User: An arginine on one of the target's strands sits against both chains of this antibody Fv. The target is a cyclic nucleotide-binding domain-containing protein from Aciditerrimonas ferrireducens.

Target sequence: MASTADLDLRQHWLFEGLSAKEERALRRVGSLRELPARSVLYEEGGPGDEMAVILEGTVAIRRNGRLLARVGPGDTVGELAVLDGEPRSASVVALTDLRLLTFPRRAVRDLLDQEPGLAGKLLAALARRLRDADRRAYD

Starting Fv: VH: EVQLQQSGPELVKPGASVKISCKASGYIEFYDSFNWMKQSPEKSLEWIGEIFLISGYTTDNQKFKAKATLTVDKSSSTAYMQLKSLTSEDSAVYYCARVPLDYWGQGTSVTVSS VL: DIVLTQSPASLAVSLGQRATISCRASESVELLKIDLLQWYQQKPGQPPKVLIYAADQLESGVPARFSGSGSGTDFSLNIHPVEEDDIAMYFCQQDASYNLTFGGGTKLEIK

Here is the predicted structure of the unmutated complex.
């Protein structure tokens, strides 16, 4: 089995503030999954019961048939529904064969409860992202 | 509203390289990317590839992989496409656009003359 | 790659009449009961402008005289009534696959 050791989750903006120990803990609660091209990973309106990090391949993110984004290795999908508890706001569909590291919602929430300050680090990352977007919008 | 401003026209000799820019303003999405299209003098459109502003990750049309190199400067919200080893077949108008291809730049004309 | 074949390559229509442009995909562009096919208008000297997304959904600000139909592999753009402002090239486009592809285009003229 190819391991997740080649991907450092901290390369993604959401996790950039995590320590090496926190990153390894997140990796450990993940499960490897492979999906062929054109598979529907998550469906709009469906339950937010897991999220994934893309290890290999590319996905399309769509809402009402409209392509919102294409994302690839190192990126996450489905994290918002896991974090906020709302139904999925978009569908996630494989454009290529995929290798994924998947995280059940319960495992993510358990990890946040067990690691002091991790939620604060995620909030800081989100705040920086919003601040960056504001600066670009008004330049 | 997103606006995409491309660099001006290029007149270049065969064998040279050119670097086209596409600057986004009004951008507020975390997942925004720049798509590049080539429009030949016969008016056909071809997708060259896509680069993500924040990560720099690319998704490429294999047809253009040896011809085009995509880069991005996230501090200025500017994408670049470098076309190398230019021939007359590369003469075209090149567009940048965001997904889902609803906002397009004004186009950059590249003319390769012998 | 999903190849999109448009017909006709050019079309001359009288003002007030109906113009119909066809787009055939080499394989289905349907996903989750939605056809992932767009229609674009390109006037001379301008970039393309989206008219229709998801085969039949009118883009905001586009006149209702434009409409899209079809499913799976066979799609049509209709313009009725045709106005002088509609002189342009029209392209179909799909985003169902990794490579985004466009149809060859249809030139609309007024006779």
């Amino acid at each position: 089995m190819a391991s997740t050791a080649d991907l450092d989750l901290r390369q993604h903006w959401l996790f950039e503030g995590l320590s090496a120990k926190e990153e390894r803990a997140l990796r450990r609660v993940g499960s490897l999954r492979e999906l062929p091209a054109r598979s529907v990973l998550y469906e709009e309106g469906g339950p937010g019961d897991e999220m994934a990090v893309i290890l290999e391949g590319t996905v399309a993110i769509r809402r009402n048939g409209r392509l919102l984004a294409r994302v690839g290795p190192g990126d996450t999908v489905g994290e918002l529904a896991v974090l906020d508890g709302e139904p999925r706001s978009a569908s996630v569909v494989a454009l290529t064969d995929l290798r994924l590291l998947t995280f059940p919602r319960r495992a993510v929430r358990d990890l946040l409860d067990q690691e002091p300050g991790l939620a604060g680090k995620l909030l800081a990352a989100l705040a920086r992202r919003l601040r960056d977007a504001d600066r670009r919008a008004y330049d | 509203e997103v606006q995409l401003q491309q660099s001006g026209p290029e007149l270049v000799k065969p064998g040279a390289s050119v670097k086209i820019s596409c600057k986004a303003s009004g951008y507020i999405e975390f997942y925004d990317s720049f798509n590049w299209m080539k429009q030949s003098p016969e008016k056909s459109l071809e997708w060259i590839g896509e680069i993500f502003l924040i990560s720099g990750y690319t998704t490429d049309n294999q047809k253009f992989k040896a011809k085009a190199t995509l880069t991005v400067d996230k501090s200025s919200s500017t994408a670049y496409m470098q076309l190398k080893s230019l021939t007359s077949e590369d003469s075209a108008v090149y567009y940048c656009a965001r997904v889902p291809l609803d906002y397009w730049g004004q186009g950059t004309s590249v003319t390769v003359s012998s | 790659d999903i190849v999109l074949t448009q017909s006709p390559a050019s079309l001359a229509v009288s003002l007030g009449q109906r113009a119909t442009i066809s787009c055939r995909a080499s394989e289905s562009v349907e996903l989750l009961k939605i056809d992932l096919l767009q229609w674009y208008q390109q006037k001379p000297g301008q970039p393309p402008k989206v008219l229709i997304y998801a085969a039949d959904q009118l883009e905001s600000g586009v006149p209702a005289r434009f409409s899209g139909s079809g499913s799976g592999t066979d799609f049509s753009l209709n313009i009725h009534p045709v106005e002088e402002d509609d002189i342009a090239m029209y392209f179909c486009q799909q985003d169902a696959s990794y490579n985004l592809t466009f149809g060859g285009g249809t030139k609309l003229e007024i006779k």

How is that arginine held?

Reply: Target Arg70 forms a salt bridge with heavy Glu50, lies against heavy Phe52 and shares a backbone hydrogen bond with light Tyr98. All structures and outcomes here are computed, not measured. Numbering runs sequentially along each chain. Binder residues are marked heavy or light, and the rest are the target's. Each mutant is compared with the baseline, the best design so far.

User: What does light E30G+L32F do?

Reply: It is strongly disfavored by the calculation. In CDR-L1, light Leu32 rests on Val40 and Glu43, while light Glu30 grazes Arg38. The mutant has no reliable modelled pose, so its contacts cannot explain the drop. A flexible glycine or a rigid ring might disturb the loop, but neither substitution can be singled out.

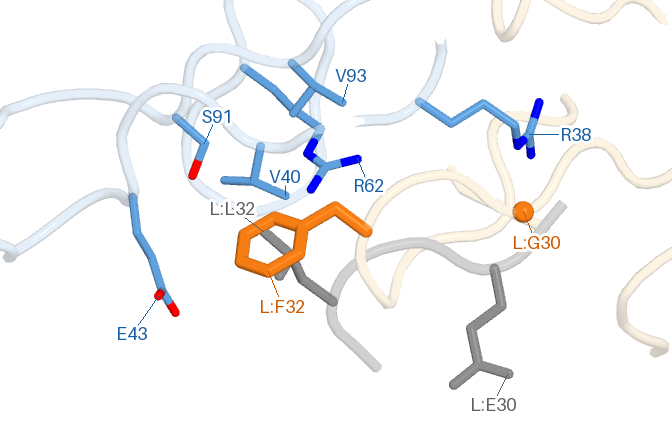
Light E30G+L32F near target Arg38, Val40 and Glu43, with old side chains gray, new ones orange and target residues blue. Dashes in these pictures mark polar contacts in a single prediction; a bond that most other predictions lack is treated as absent in the text.

User: And heavy I54W?

Reply: It ranks about the same. Heavy Ile54 in CDR-H2 touches the helical Arg129, and tryptophan reaches Arg136 as well. Aromatic rings can pair well with arginine, but the wider contact brings no gain, so isoleucine stays.

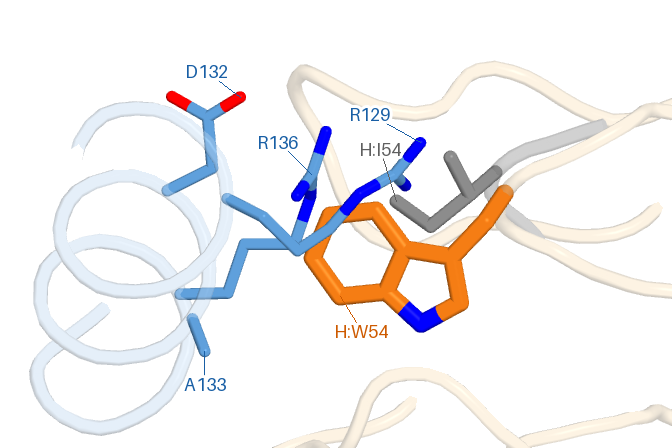
Heavy I54W beside target Arg129 and Arg136.

User: What about heavy F52L+Y57L?

Reply: Predicted binding is essentially unchanged, and the baseline stands. Heavy Leu52 only brushes Arg70, where the ring sat firmly. Heavy Leu57 keeps Gly72 but loses Pro73 and the hydrogen bond to Thr58. New contacts elsewhere, including a salt bridge from heavy Lys74 to Asp132, may compensate.

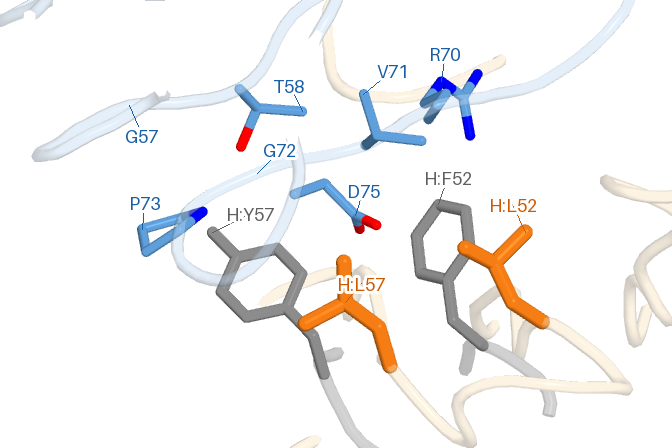
Heavy F52L+Y57L with target Thr58, Arg70, Gly72 and Pro73.

User: How does light S28E fare?

Reply: The ranking hardly moves, so serine remains. Either side chain at this CDR-L1 position only skims Arg38, and the added negative charge forms no salt bridge.

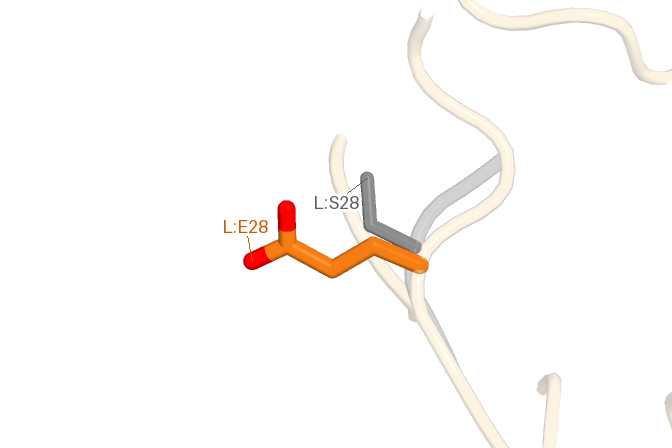
Light S28E, with no target residue close enough to be drawn.

User: And heavy D32F?

Reply: This mutant is predicted to bind better and becomes the baseline. The contacts do not explain why: neither aspartate nor phenylalanine touches the target consistently, and heavy Val99 loses its contact with Leu68. An effect on the shape of CDR-H1 is one possibility.

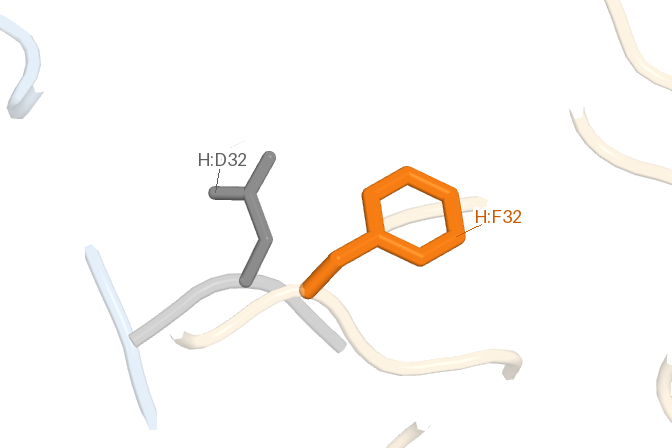
Heavy D32F, with no target residue near enough to show.

User: What happens with heavy Y31R+Y57F?

Reply: The modelled interface improves, and both substitutions are carried forward. Heavy Tyr31 in CDR-H1 lies against Val71. Arginine keeps that contact, adds Ala69, forms salt bridges with Asp75 and Glu79, and hydrogen-bonds to the Thr76 backbone, though it comes close to the like-charged Arg129. Heavy Phe57 still covers Gly72 and Pro73 but lacks the hydroxyl that bonded to Thr58. Matching the acidic patch is a plausible reason for the gain, although neither substitution is seen alone.

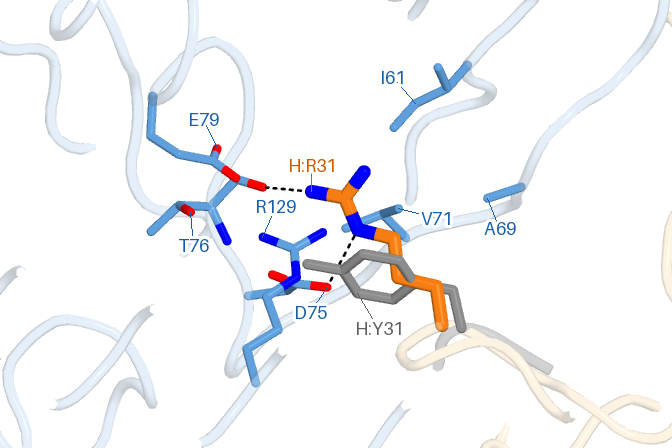
Heavy Y31R among target Val71, Asp75, Thr76, Glu79 and Arg129.

User: Next, heavy I28N+light L32R?

Reply: The calculation has no clear preference, and neither is kept. Heavy position 28 makes only glancing contact near Ala133 either way. Light Arg32 holds on to Val40 and makes a salt bridge with Glu43, where leucine simply packed. Exposed charge pairs compete with water, which may limit their value. In this combination, at least, light position 32 accepts a long, charged side chain.

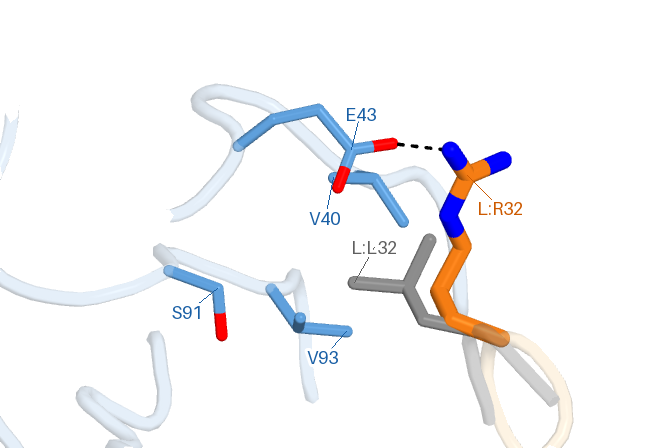
Light L32R next to target Val40 and Glu43.

User: What does light S97M change?

Reply: It ranks level with the baseline and is not adopted. Light Ser97 in CDR-L3 grazes Arg70 and Leu95, whereas methionine settles against Arg38. Heavy Ile28 also picks up Arg136, but these peripheral contacts seem to add little.

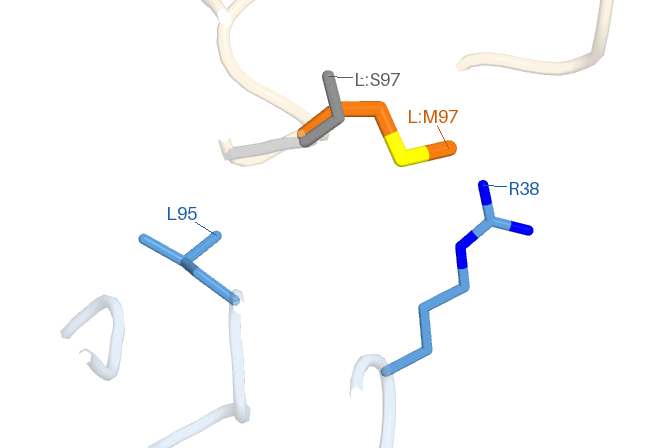
Light S97M with target Arg38 and Leu95.

User: And heavy P100Y?

Reply: This is expected to be a weaker binder, so proline stays. Heavy Pro100 in CDR-H3 fits against Arg66 and Leu67, while tyrosine contacts Leu68 instead. The salt bridge from heavy Asp102 to Arg66 disappears, as does the backbone hydrogen bond between light Tyr98 and Arg70. Heavy Asn35 gains a bond to Arg70, apparently too little to compensate. The compact, rigid proline may seat the loop correctly along this stretch.

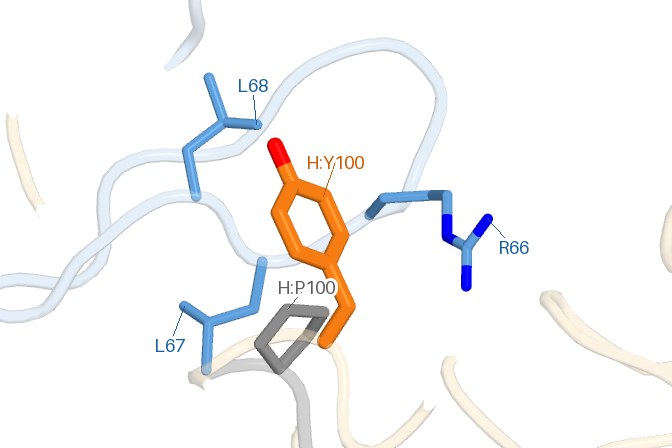
Heavy P100Y alongside target Arg66, Leu67 and Leu68.

User: How about light I34Y+Y98L?

Reply: The pair is favored by the calculation and joins the baseline. In CDR-L1, light Ile34 touches Gly65, and tyrosine extends over Asn64 too. In CDR-L3, light Leu98 retains the tyrosine's contacts with Leu95 and Thr96 and adds Thr58. The bond to Arg70 survives, as befits one made through the backbone. Heavy Arg31 loses Ala69. Broader cover of the turn or a snugger fit for leucine could each account for the gain.

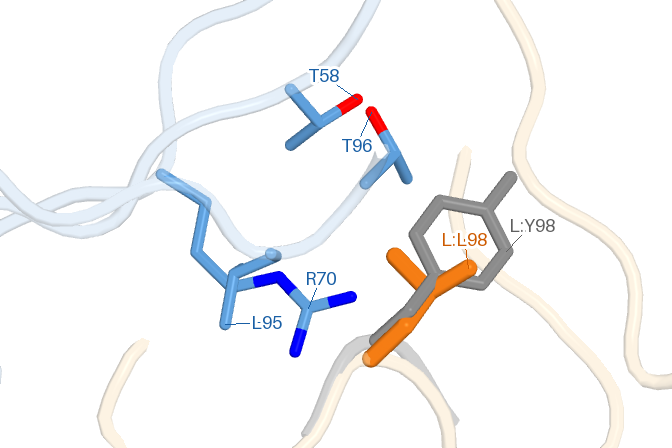
Light Y98L with target Thr58, Arg70, Leu95 and Thr96.

User: What comes of light E59Y+A96L?

Reply: Predicted binding stays about level, so both are left out. Light Glu59 in CDR-L2 trades its salt bridge with Arg66 for tyrosine's hydrogen bond and packing against the same residue. Light Leu96 reaches Arg38, where alanine only brushed Arg62 and Leu95. Heavy Arg98 also ends up near Arg66, a possible repulsion, so gains and losses may cancel.

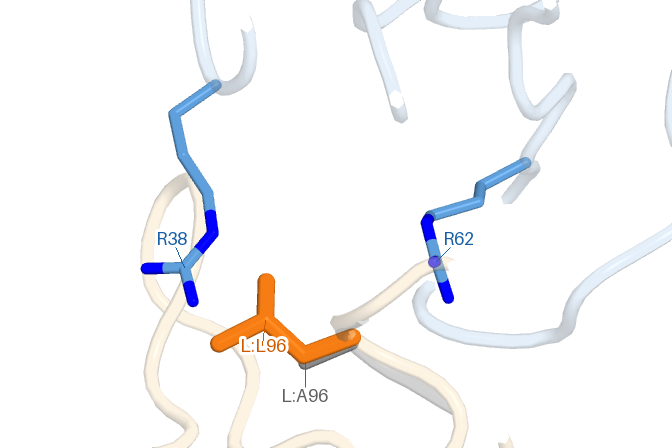
Light A96L near target Arg38 and Arg62.

User: And heavy Y27L+light Y53L?

Reply: It ranks neither better nor worse, and both tyrosines remain. Heavy Tyr27 leans on Ala133, while leucine only grazes Ala137. In the framework, light Leu53 lies against Arg66 as the tyrosine does, and light Gln57 gains a hydrogen bond to the Asn64 backbone. Neither ring appears essential.

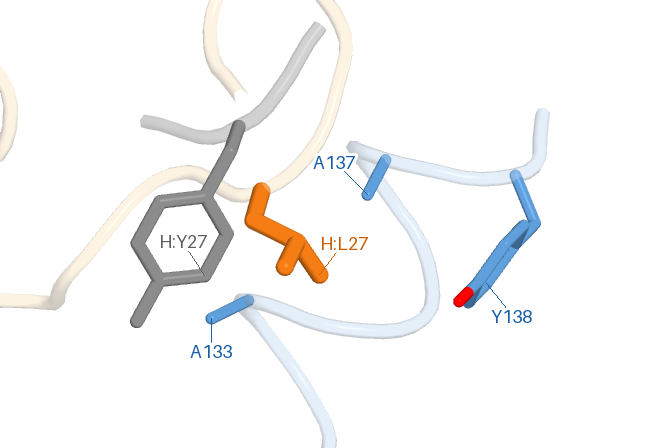
Heavy Y27L beside target Ala133 and Ala137.

User: What about heavy F52V+light L31G?

Reply: The calculation rates it much like the baseline, which is retained. Heavy Phe52 covers Arg70 and Val71, but valine hardly reaches Arg70. Light Gly31 gives up leucine's contact with Val93. Heavy Arg31 gains Ile61 and Ala69, which may offset the losses. As with leucine earlier, a smaller side chain at heavy position 52 is tolerated.

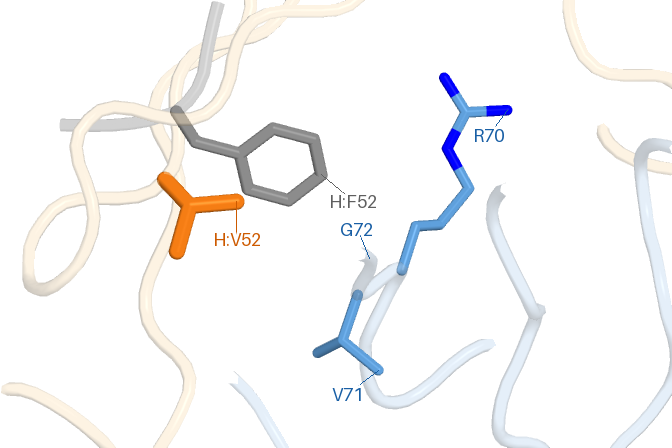
Heavy F52V with target Arg70 and Val71.

User: How does light Y34F+L36P compare?

Reply: The modelled interface is about as good as before, and the pair is not kept. Light Phe34 covers Asn64 and Gly65 just as tyrosine does, suggesting that the hydroxyl is dispensable. Light Pro36 keeps leucine's contact with Arg62 but loses Gly65, while light Leu31 also comes to touch Arg62.

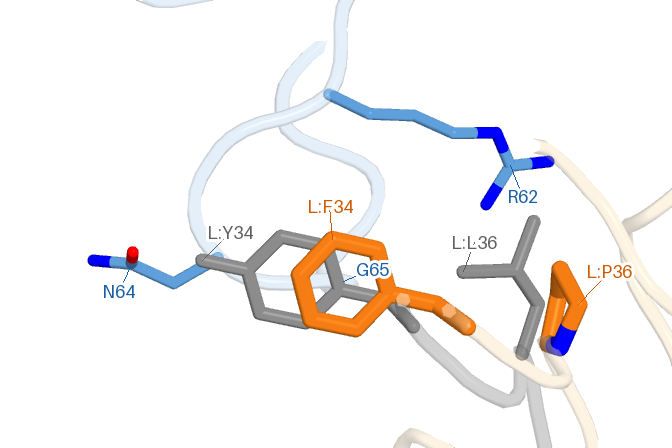
Light Y34F+L36P by target Arg62, Asn64 and Gly65.

User: And heavy F30I?

Reply: The ranking is practically unchanged, so phenylalanine stays. Heavy Phe30 in CDR-H1 contacts Trp13 and Arg129, and the smaller isoleucine keeps only Arg129. The reach to Trp13 seems to contribute little.

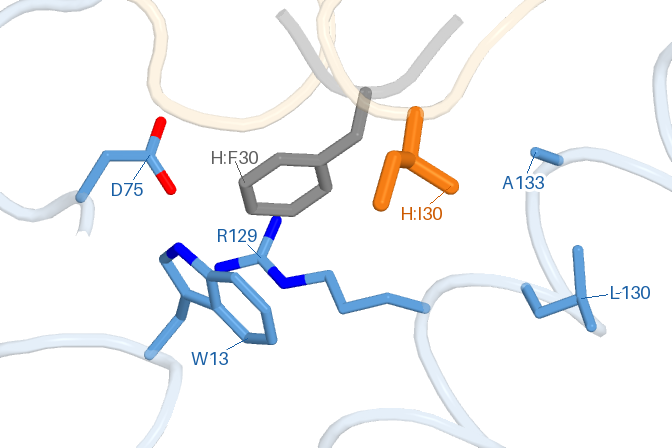
Heavy F30I near target Trp13 and Arg129.

User: Which design is best overall?

Reply: The baseline carrying heavy Y31R+D32F+Y57F and light I34Y+Y98L. It is predicted to bind far better than the starting Fv, and its interface is modelled with confidence.

Final Fv: VH: EVQLQQSGPELVKPGASVKISCKASGYIEFRFSFNWMKQSPEKSLEWIGEIFLISGFTTDNQKFKAKATLTVDKSSSTAYMQLKSLTSEDSAVYYCARVPLDYWGQGTSVTVSS VL: DIVLTQSPASLAVSLGQRATISCRASESVELLKYDLLQWYQQKPGQPPKVLIYAADQLESGVPARFSGSGSGTDFSLNIHPVEEDDIAMYFCQQDASLNLTFGGGTKLEIK

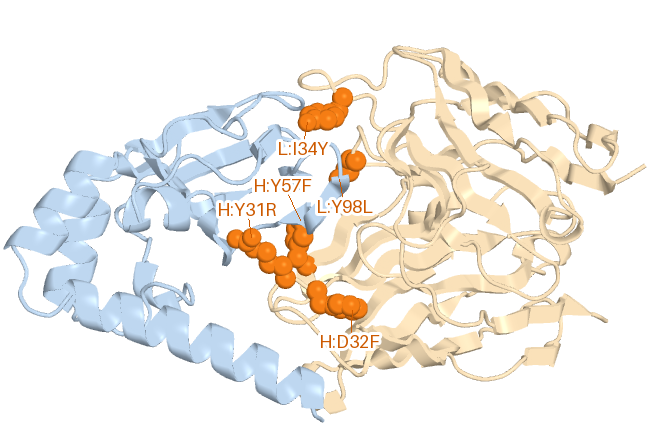
The whole final complex, with the target pale blue, the binder pale orange and side chains that differ from the start as orange spheres.

User: So what does this target want from a binder?

Reply: The predictions favor acidic partners for its central arginines: heavy Glu50 for Arg70, light Asp95 for Arg62, and heavy Asp102 and light Glu59 for Arg66. Only the last of these is varied, and tyrosine can stand in for it. Between them, compact heavy Val99 and Pro100 lie against Leu67.

Around that core, the favored design has arginine at heavy 31 facing Asp75 and Glu79, a ring at light 34 over Asn64 and Gly65, leucine at light 98 against Thr58, Leu95 and Thr96, and phenylalanine at heavy 57 on Pro73. These arrive in pairs, so their separate contributions are uncertain. Phenylalanine at heavy 32 is favored on its own, without steady target contact.

Heavy positions 30, 52 and 54 accept either aromatic or aliphatic side chains, and extra contacts with Arg38 or Arg136 bring no predicted gain. The changes to avoid are a bulky tyrosine in place of heavy Pro100 and, above all, the combination light E30G+L32F.